Reshaping a nanobody against a DUF2787 domain protein

The starting design is a 112-residue nanobody set against a DUF2787 domain-containing protein from Aeromonadaceae, possibly just one domain of it. None of these binders has been made or assayed, so structures and outcomes alike are computed.

Target: MSNRDIALNWQGLSLPVSRQLAVCLTDLLNGHHPAWPQARAVTMNFRDPDYGPESGGFHPVEIRLQRQGNLWSLVYITDFSYVGMGDYAELAKEVDFDFSSQEGLVAYAHVVPLSELGEFYELWEGNFLTYLSLGVYAITVATG

Starting nanobody: EVQLVESGGGLVQAGGSLRLSCVASGINIGGNPMAWYRQPPGNERDWVATIIGEFTLYADSVKGRFTVSRDNAKNTLYLQMNSLEPEDTATYYCWDAKAQIWGQGTLVTVSS

Computed backbone of the complex, before any changes:
């Protein structure tokens, strides 16, 4: 299956997903697609290997895509961070943009309609794309 | 010691206004997602408002009447409450979502 057969469906989304993000995700799909022509879902993980509760660093991000036919659609974008103090710090979902349910999670706990988070999403996405361009993440792409 | 301390509660007539404060000590709240909750007498604690940076979210029951804000120089979170109704009677709690700590609460009573 060639790169020309892969398309990301990013029209009609409740959030202002940028063309830059769509290109980045398409490039990641193309880099892994030849080994898995039957894949119907992928999960991408963006991890700063030095991120920790004491050291800080760049928050882990997970993006899931699902395929139907020749199109890939966003399922969710999740940003994680440590919550709690000292030895009790735990990694938790800080922000979740769930396109399948049309719900957003913010501040670890508050679920609101995804459509209310457009301005917040733009800020989040801008930061993510900046960090991606700086090469701070170890990126893995897994099927299923 | 890490603490959040609410103040500004009291008795107010319906239609009135109050401003609640939540002063943090032992931690810096700048940059943390912060929230207000309230617990009406005999009921569960309900979410009221959240602030993340300059972005704010409100429960439907308080939209247009309440405003959350903070002053990072004073390490203080605020809740401005206008057009108060008897249903707003509750103990109001400050919450730092990142540190996962609660304040001890301040009582607001709205009389009809």
């Amino acid at each position: 299956m060639s790169n020309r057969d892969i398309a990301l469906n990013w029209q009609g989304l409740s959030l202002p997903v940028s063309r830059q993000l769509a290109v980045c995700l398409t490039d990641l799909l193309n880099g892994h697609h030849p080994a898995w022509p039957q894949a119907r879902a992928v999960t991408m993980n963006f991890r700063d290997p030095d991120y920790g509760p004491e050291s800080g660093g760049f928050h882990p991000v997970e993006i899931r895509l699902q395929r139907q036919g020749n199109l890939w659609s966003l399922v969710y974008i999740t940003d994680f961070s440590y919550v709690g103090m000292g030895d009790y710090a735990e990694l938790a979902k800080e922000v979740d943009f769930d396109f399948s349910s049309q719900e957003g999670l913010v501040a670890y706990a508050h679920v609101v309609p995804l459509s209310e988070l457009g301005e917040f999403y733009e800020l989040w996405e801008g930061n993510f794309l900046t960090y991606l361009s700086l090469g701070v993440y170890a990126i893995t792409v897994a099927t299923g | 010691e890490v603490q959040l301390v609410e103040s500004g509660g009291g008795l107010v007539q319906a239609g009135g206004s109050l401003r609640l404060s939540c002063v943090a000590s032992g931690i810096n709240i700048g940059g943390n997602p912060m929230a207000w909750y309230r617990q009406p007498p005999g009921n569960e604690r309900d979410w009221v408002a959240t602030i993340i940076g300059e972005f704010t979210l409100y429960a439907d029951s308080v939209k247009g009447r309440f405003t959350v804000s903070r002053d990072n120089a004073k390490n203080t979170l605020y809740l401005q409450m206008n057009s108060l109704e008897p249903e707003d009677t509750a103990t109001y709690y400050c919450w730092d979502a990142k540190a996962q700590i609660w304040g001890q609460g301040t009582l607001v009573t709205v009389s009809s």

Numbering runs sequentially along each chain, without an antibody scheme. The nanobody's Y37, W47 and T50 gather around target H110, a strand residue, with T50 hydrogen-bonding to it. In CDR2, I52 rests on target V106 and F120, and F55 on the helical L117 and F120. CDR1's P33 meets target A107. In CDR3, A97 lies against target Y108 and Q100 against V83, while K98 hydrogen-bonds to the backbone of target Y82 and pairs main chain to main chain with G84.

We begin with I27->Y + T50->I. In CDR1, I27 only grazes target M85; in CDR2, T50 both contacts and hydrogen-bonds to target H110. The variant is predicted to bind more avidly than the start, and becomes the current lead. Y27 still just grazes M85, while I50 keeps the contact without the hydrogen bond. A nonpolar cover may suit the histidine ring, though this round cannot apportion the credit.

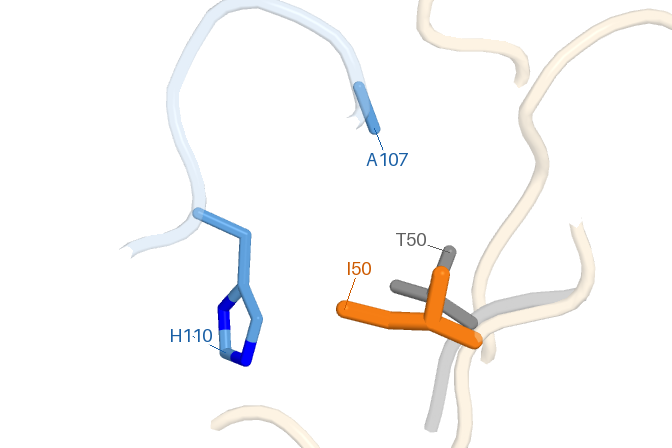
T50->I beside target A107 and H110, with the old side chain gray, the new one orange and target residues blue. The close-ups each come from a single predicted structure, whose polar contacts are dashed; a bond that most other predictions lack is treated as absent in the text.

Next, I50->V shortens the side chain lying on target H110. Should it be adopted, the target is predicted to be held more weakly, so I50 stays. Valine still reaches H110, and binder I52 picks up target A107, but one carbon fewer probably fills the space less well.

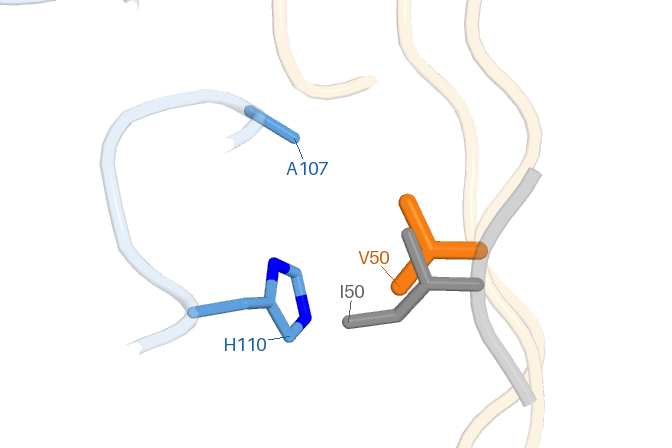
I50->V with target A107 and H110.

G53->Q adds a side chain at a CDR2 position with no lasting target contact. Predicted affinity is gained, and Q53 joins the current lead. The glutamine merely brushes L123 on the target helix, too little to explain the gain convincingly.

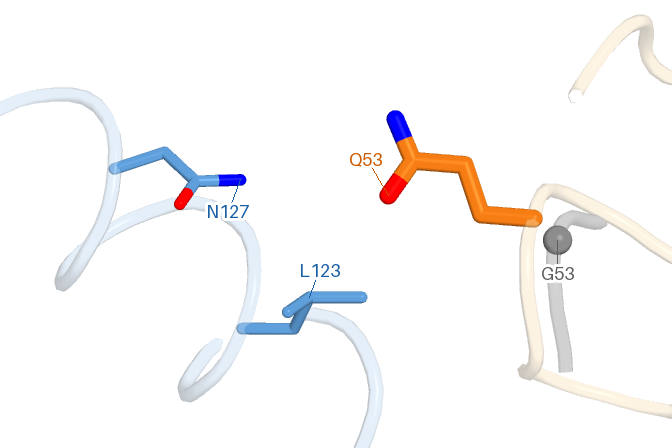
G53->Q with target L123 and N127.

A99->I enlarges a CDR3 residue that skims target G84 and M85. Modelled binding moves downward from the current lead, and A99 is kept. Isoleucine makes firmer contact with M85, so the loss is not obvious from the contacts; perhaps a branched residue strains the loop beside binder K98.

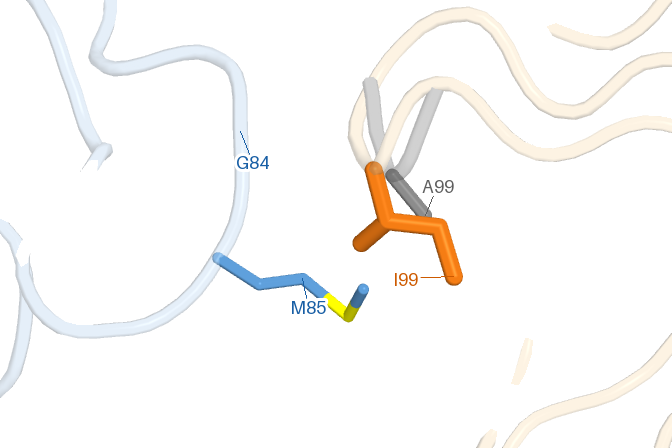
A99->I with target G84 and M85.

K98->P replaces the CDR3 lysine that bonds to the backbone of target Y82 and G84 and, in the current lead, also leans on target Y108. This binder falls far short of the current lead in the prediction and is dropped. It has no reliable placement on the target. Proline lacks both a backbone NH and lysine's reach, and either lack could undo this attachment.

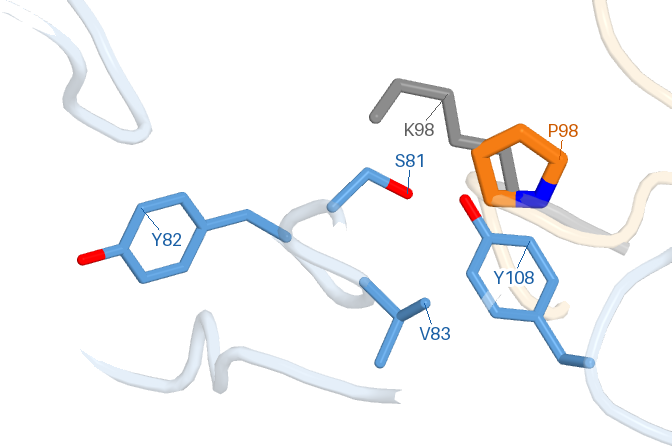
K98->P with target S81, Y82, V83 and Y108.

K98->M + Q100->M changes the same lysine along with the CDR3 glutamine resting on target V83. The variant is predicted to bind far less avidly than the current lead, and is set aside. M100 touches target V83 and G84. M98 keeps the main-chain bond to G84 but loses Y82 and Y108. Removing lysine's amino group is a plausible cause, though M100 could contribute.

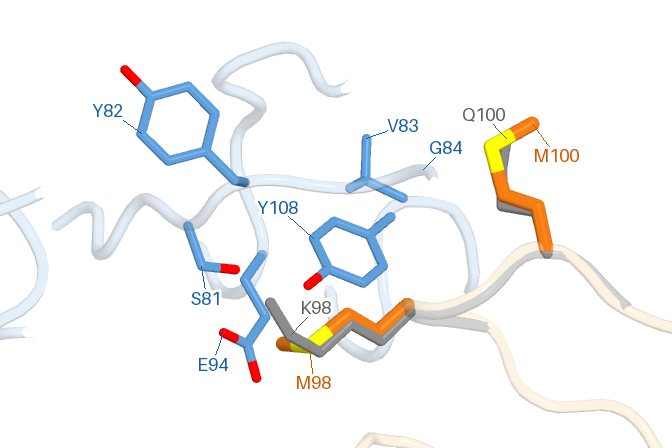
K98->M + Q100->M with target S81, Y82, V83, G84, E94 and Y108.

I50->A + L57->H alters two CDR2 residues: I50 sits on target H110, and L57 lightly skirts target V106, H110, V112, E116 and L117. With both adopted, the target is expected to be held far more weakly, so neither is kept. No dependable binding arrangement emerges. Both replacements strip nonpolar surface from around H110, and their effects cannot be separated.

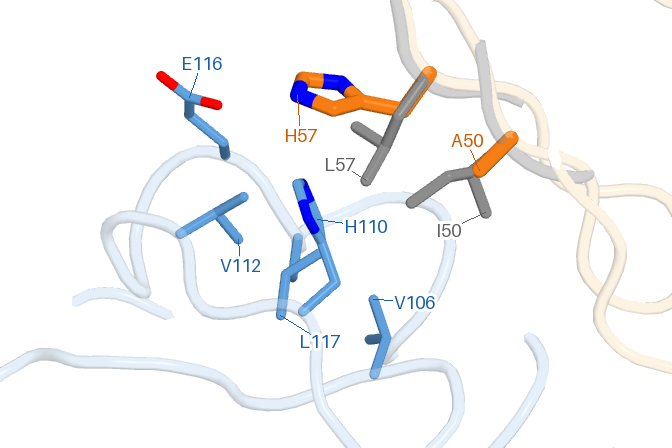
I50->A + L57->H, laid onto the earlier design's pose, with target V106, H110, V112, E116 and L117.

I50->T puts the original threonine back against target H110, in place of isoleucine's nonpolar contact. Much predicted affinity is lost, and I50 remains. T50 recovers its hydrogen bond to H110, binder W47 adds another, and I52 touches target A107. Evidently these do not make up for the isoleucine, which suggests that position 50 supplied at least part of the first round's gain.

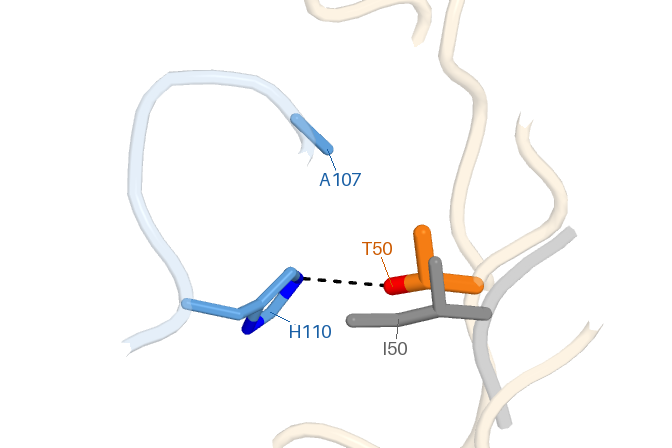
I50->T with target A107 and H110.

Q53->E puts a charge on the CDR2 residue that brushes target L123. Computed binding moves downward, so the current lead stands. E53 holds no steady contact, although binder Y37 now touches and hydrogen-bonds to target H110 and L57 meets target V112. Glutamate cannot donate hydrogen bonds as glutamine does, and may be unwelcome near the target's acidic residues.

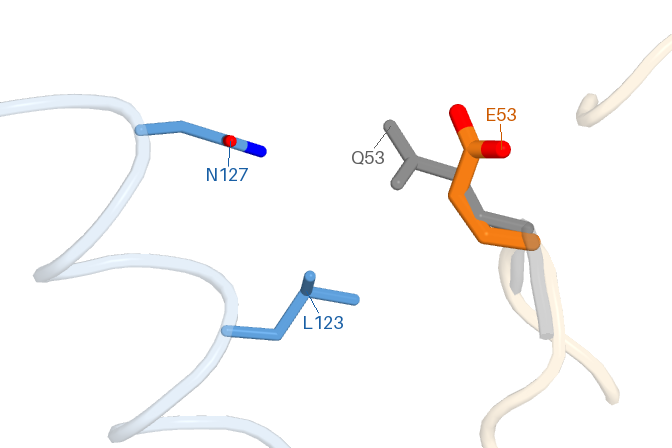
Q53->E with target L123 and N127.

Q53->F tries an aromatic ring in place of that same light touch on target L123. This binder underperforms the current lead in the model, and Q53 stays. The ring finds no stable partner. With glycine, glutamate and phenylalanine all behind, a neutral polar side chain seems preferred, though the contacts here hardly say why.

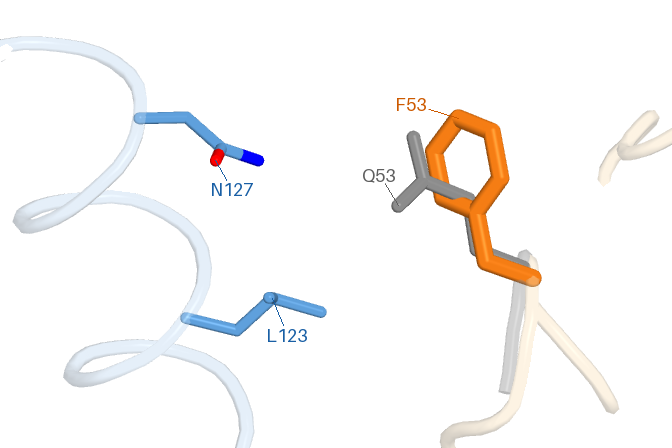
Q53->F with target L123 and N127.

I50->S swaps the isoleucine on target H110 for a small hydroxyl side chain. The variant is expected to bind far less avidly than the current lead, and is discarded. The model cannot place it with confidence. This fits the other replacements here: losing a little nonpolar bulk costs something, and turning polar as well costs much more.

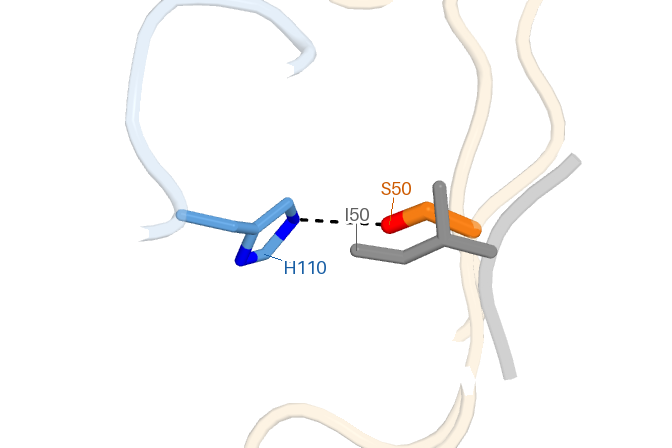
I50->S with target H110.

P33->R + I52->V changes the CDR1 proline lying on target A107 and Y108, and the CDR2 isoleucine on target V106 and F120. Should they be adopted, the predicted hold on the target is far weaker, so both are left behind. The complex has no trustworthy arrangement. Arginine may crowd a close fit, valine may leave a gap, or both.

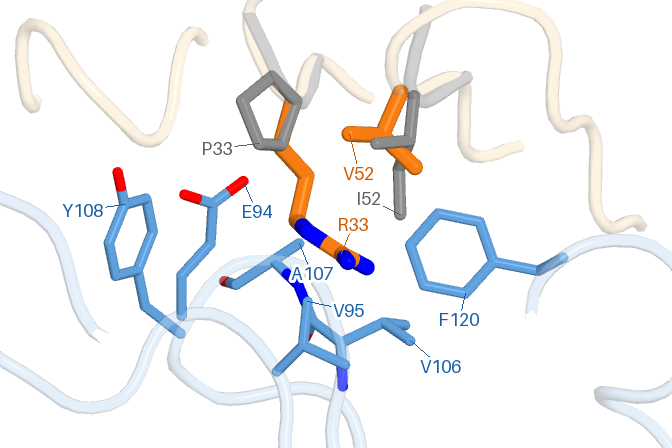
P33->R + I52->V, laid onto the earlier design's pose, with target E94, V95, V106, A107, Y108 and F120.

P33->F replaces only the proline against target A107 and Y108. Modelled affinity falls steeply, and P33 is retained. Again the binder's position is uncertain. Phenylalanine is nonpolar too, so the site probably needs proline's compactness or its restraint on the loop, which would also fit the arginine variant.

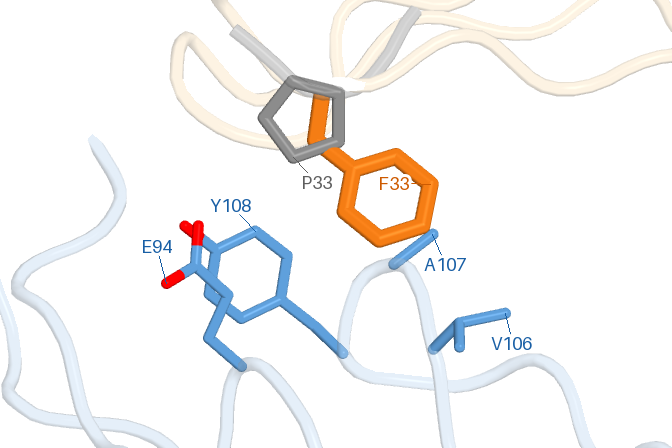
P33->F with target E94, V106, A107 and Y108.

K98->H revisits the lysine engaging target Y82, G84 and Y108. Per the model, binding moves sharply downward, and K98 stays. Yet histidine keeps both bonds to the target backbone and hydrogen-bonds to Y108 instead of resting on it. Binder Y37 also gains a bond to target H110, and L57 a contact with V112. The contacts don't explain so large a loss; lysine's positive charge and long flexible chain, which no substitute tried combines, may be what matters.

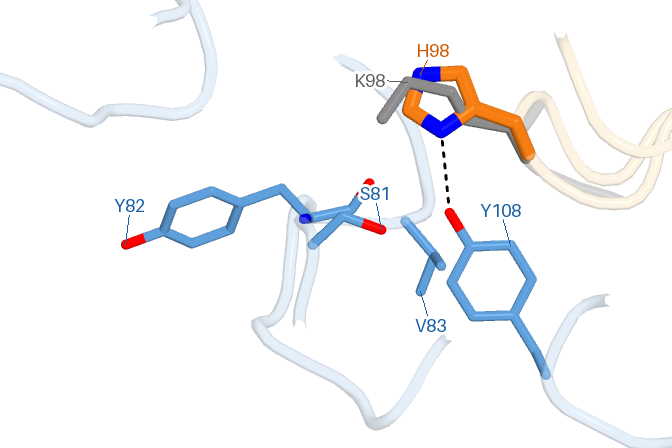
K98->H with target S81, Y82, V83 and Y108.

A97->Q lengthens the CDR3 alanine tucked against target A107 and Y108. This binder is predicted to trail the current lead by a wide margin and is not kept. No convincing pose is found, most likely because a space suited to a methyl group cannot take a long polar side chain.

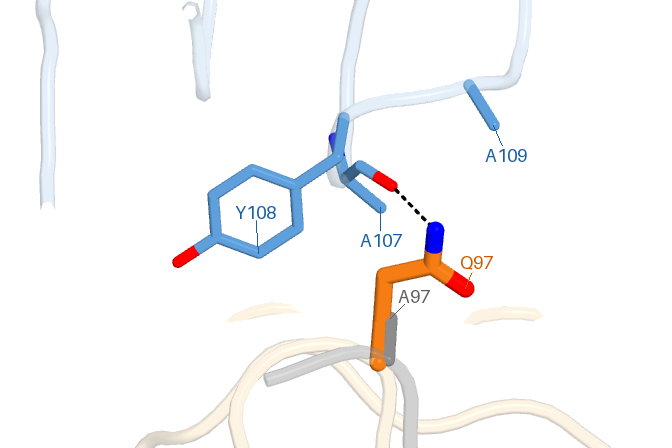
A97->Q with target A107, Y108 and A109.

E54->G removes a CDR2 side chain that has no persistent target contact. The variant is predicted to bind far more avidly, and becomes the current lead. G54 itself only grazes target L123, but its neighbours shift: Q53 now hydrogen-bonds to the target's strand residues D79 and E94, I52 gains target A107, and F55 leaves target L117. Glycine probably lets the loop settle differently, and shedding a negative charge near those carboxylates may help too.

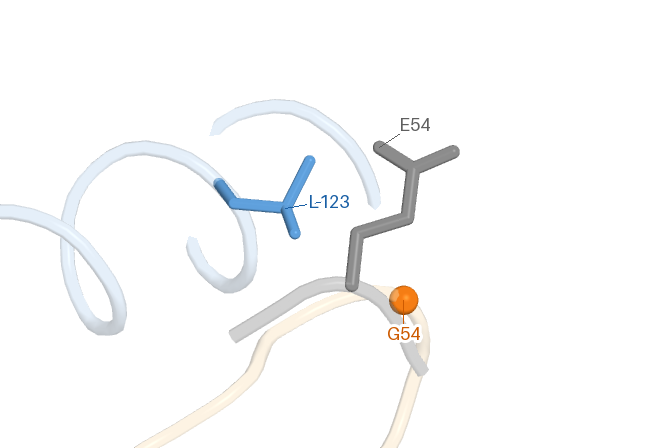
E54->G with target L123.

I50->T + Q53->Y changes the isoleucine on target H110 and the glutamine that now bonds to target D79 and E94 while lying on F120. With both, the target is expected to be held far more weakly, so the current lead is unchanged. Y53 keeps E94 and F120 but loses D79. T50 and W47 hydrogen-bond to H110, and L57 meets target V106, while binder Y27 and K98 lose their contacts with target M85 and Y108, respectively. Threonine alone was already very costly, so tyrosine's share is unknown.

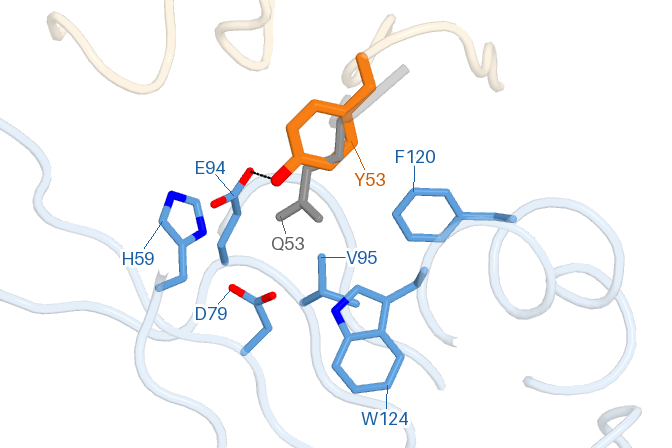
Q53->Y with target H59, D79, E94, V95, F120 and W124.

The best design overall carries I27->Y + T50->I + G53->Q + E54->G. It is predicted to bind far better than the start, with a confidently modelled interface.

Final nanobody: EVQLVESGGGLVQAGGSLRLSCVASGYNIGGNPMAWYRQPPGNERDWVAIIIQGFTLYADSVKGRFTVSRDNAKNTLYLQMNSLEPEDTATYYCWDAKAQIWGQGTLVTVSS

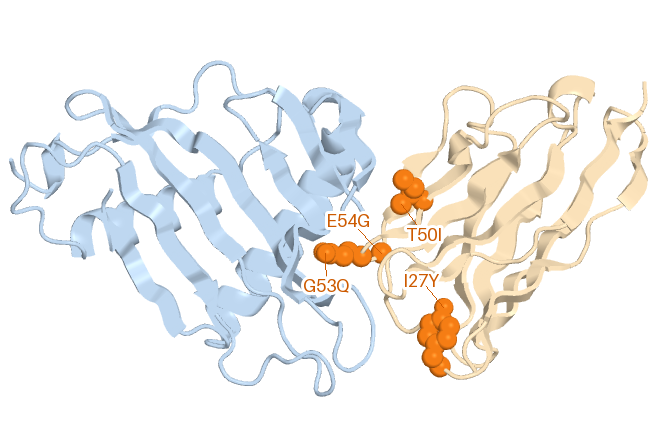
The final complex, target pale blue and nanobody pale orange, with side chains that differ from the start as orange spheres.

For this target, the predictions favor nonpolar cover on its H110, supplied by binder I50 alongside W47; smaller or polar residues at 50 fare worse even when they add hydrogen bonds. The target's nonpolar patch of V95, V106, F120 and L123 is met by binder I52 and F55. Target D79 and E94 suit a neutral hydrogen-bond donor, Q53, with glycine beside it at 54. Glutamate is disfavored at both positions, as is phenylalanine at 53.

Against target A107 and Y108, the predictions favor compact P33 and A97, with larger residues best avoided. They also favor lysine at 98, tied to the target's Y82 and G84 backbone and lying on Y108. Binder V2, Y27 and a small A99 meet target M85, and Q100 rests on V83, though the individual worth of V2, Y27 and Q100 is untested.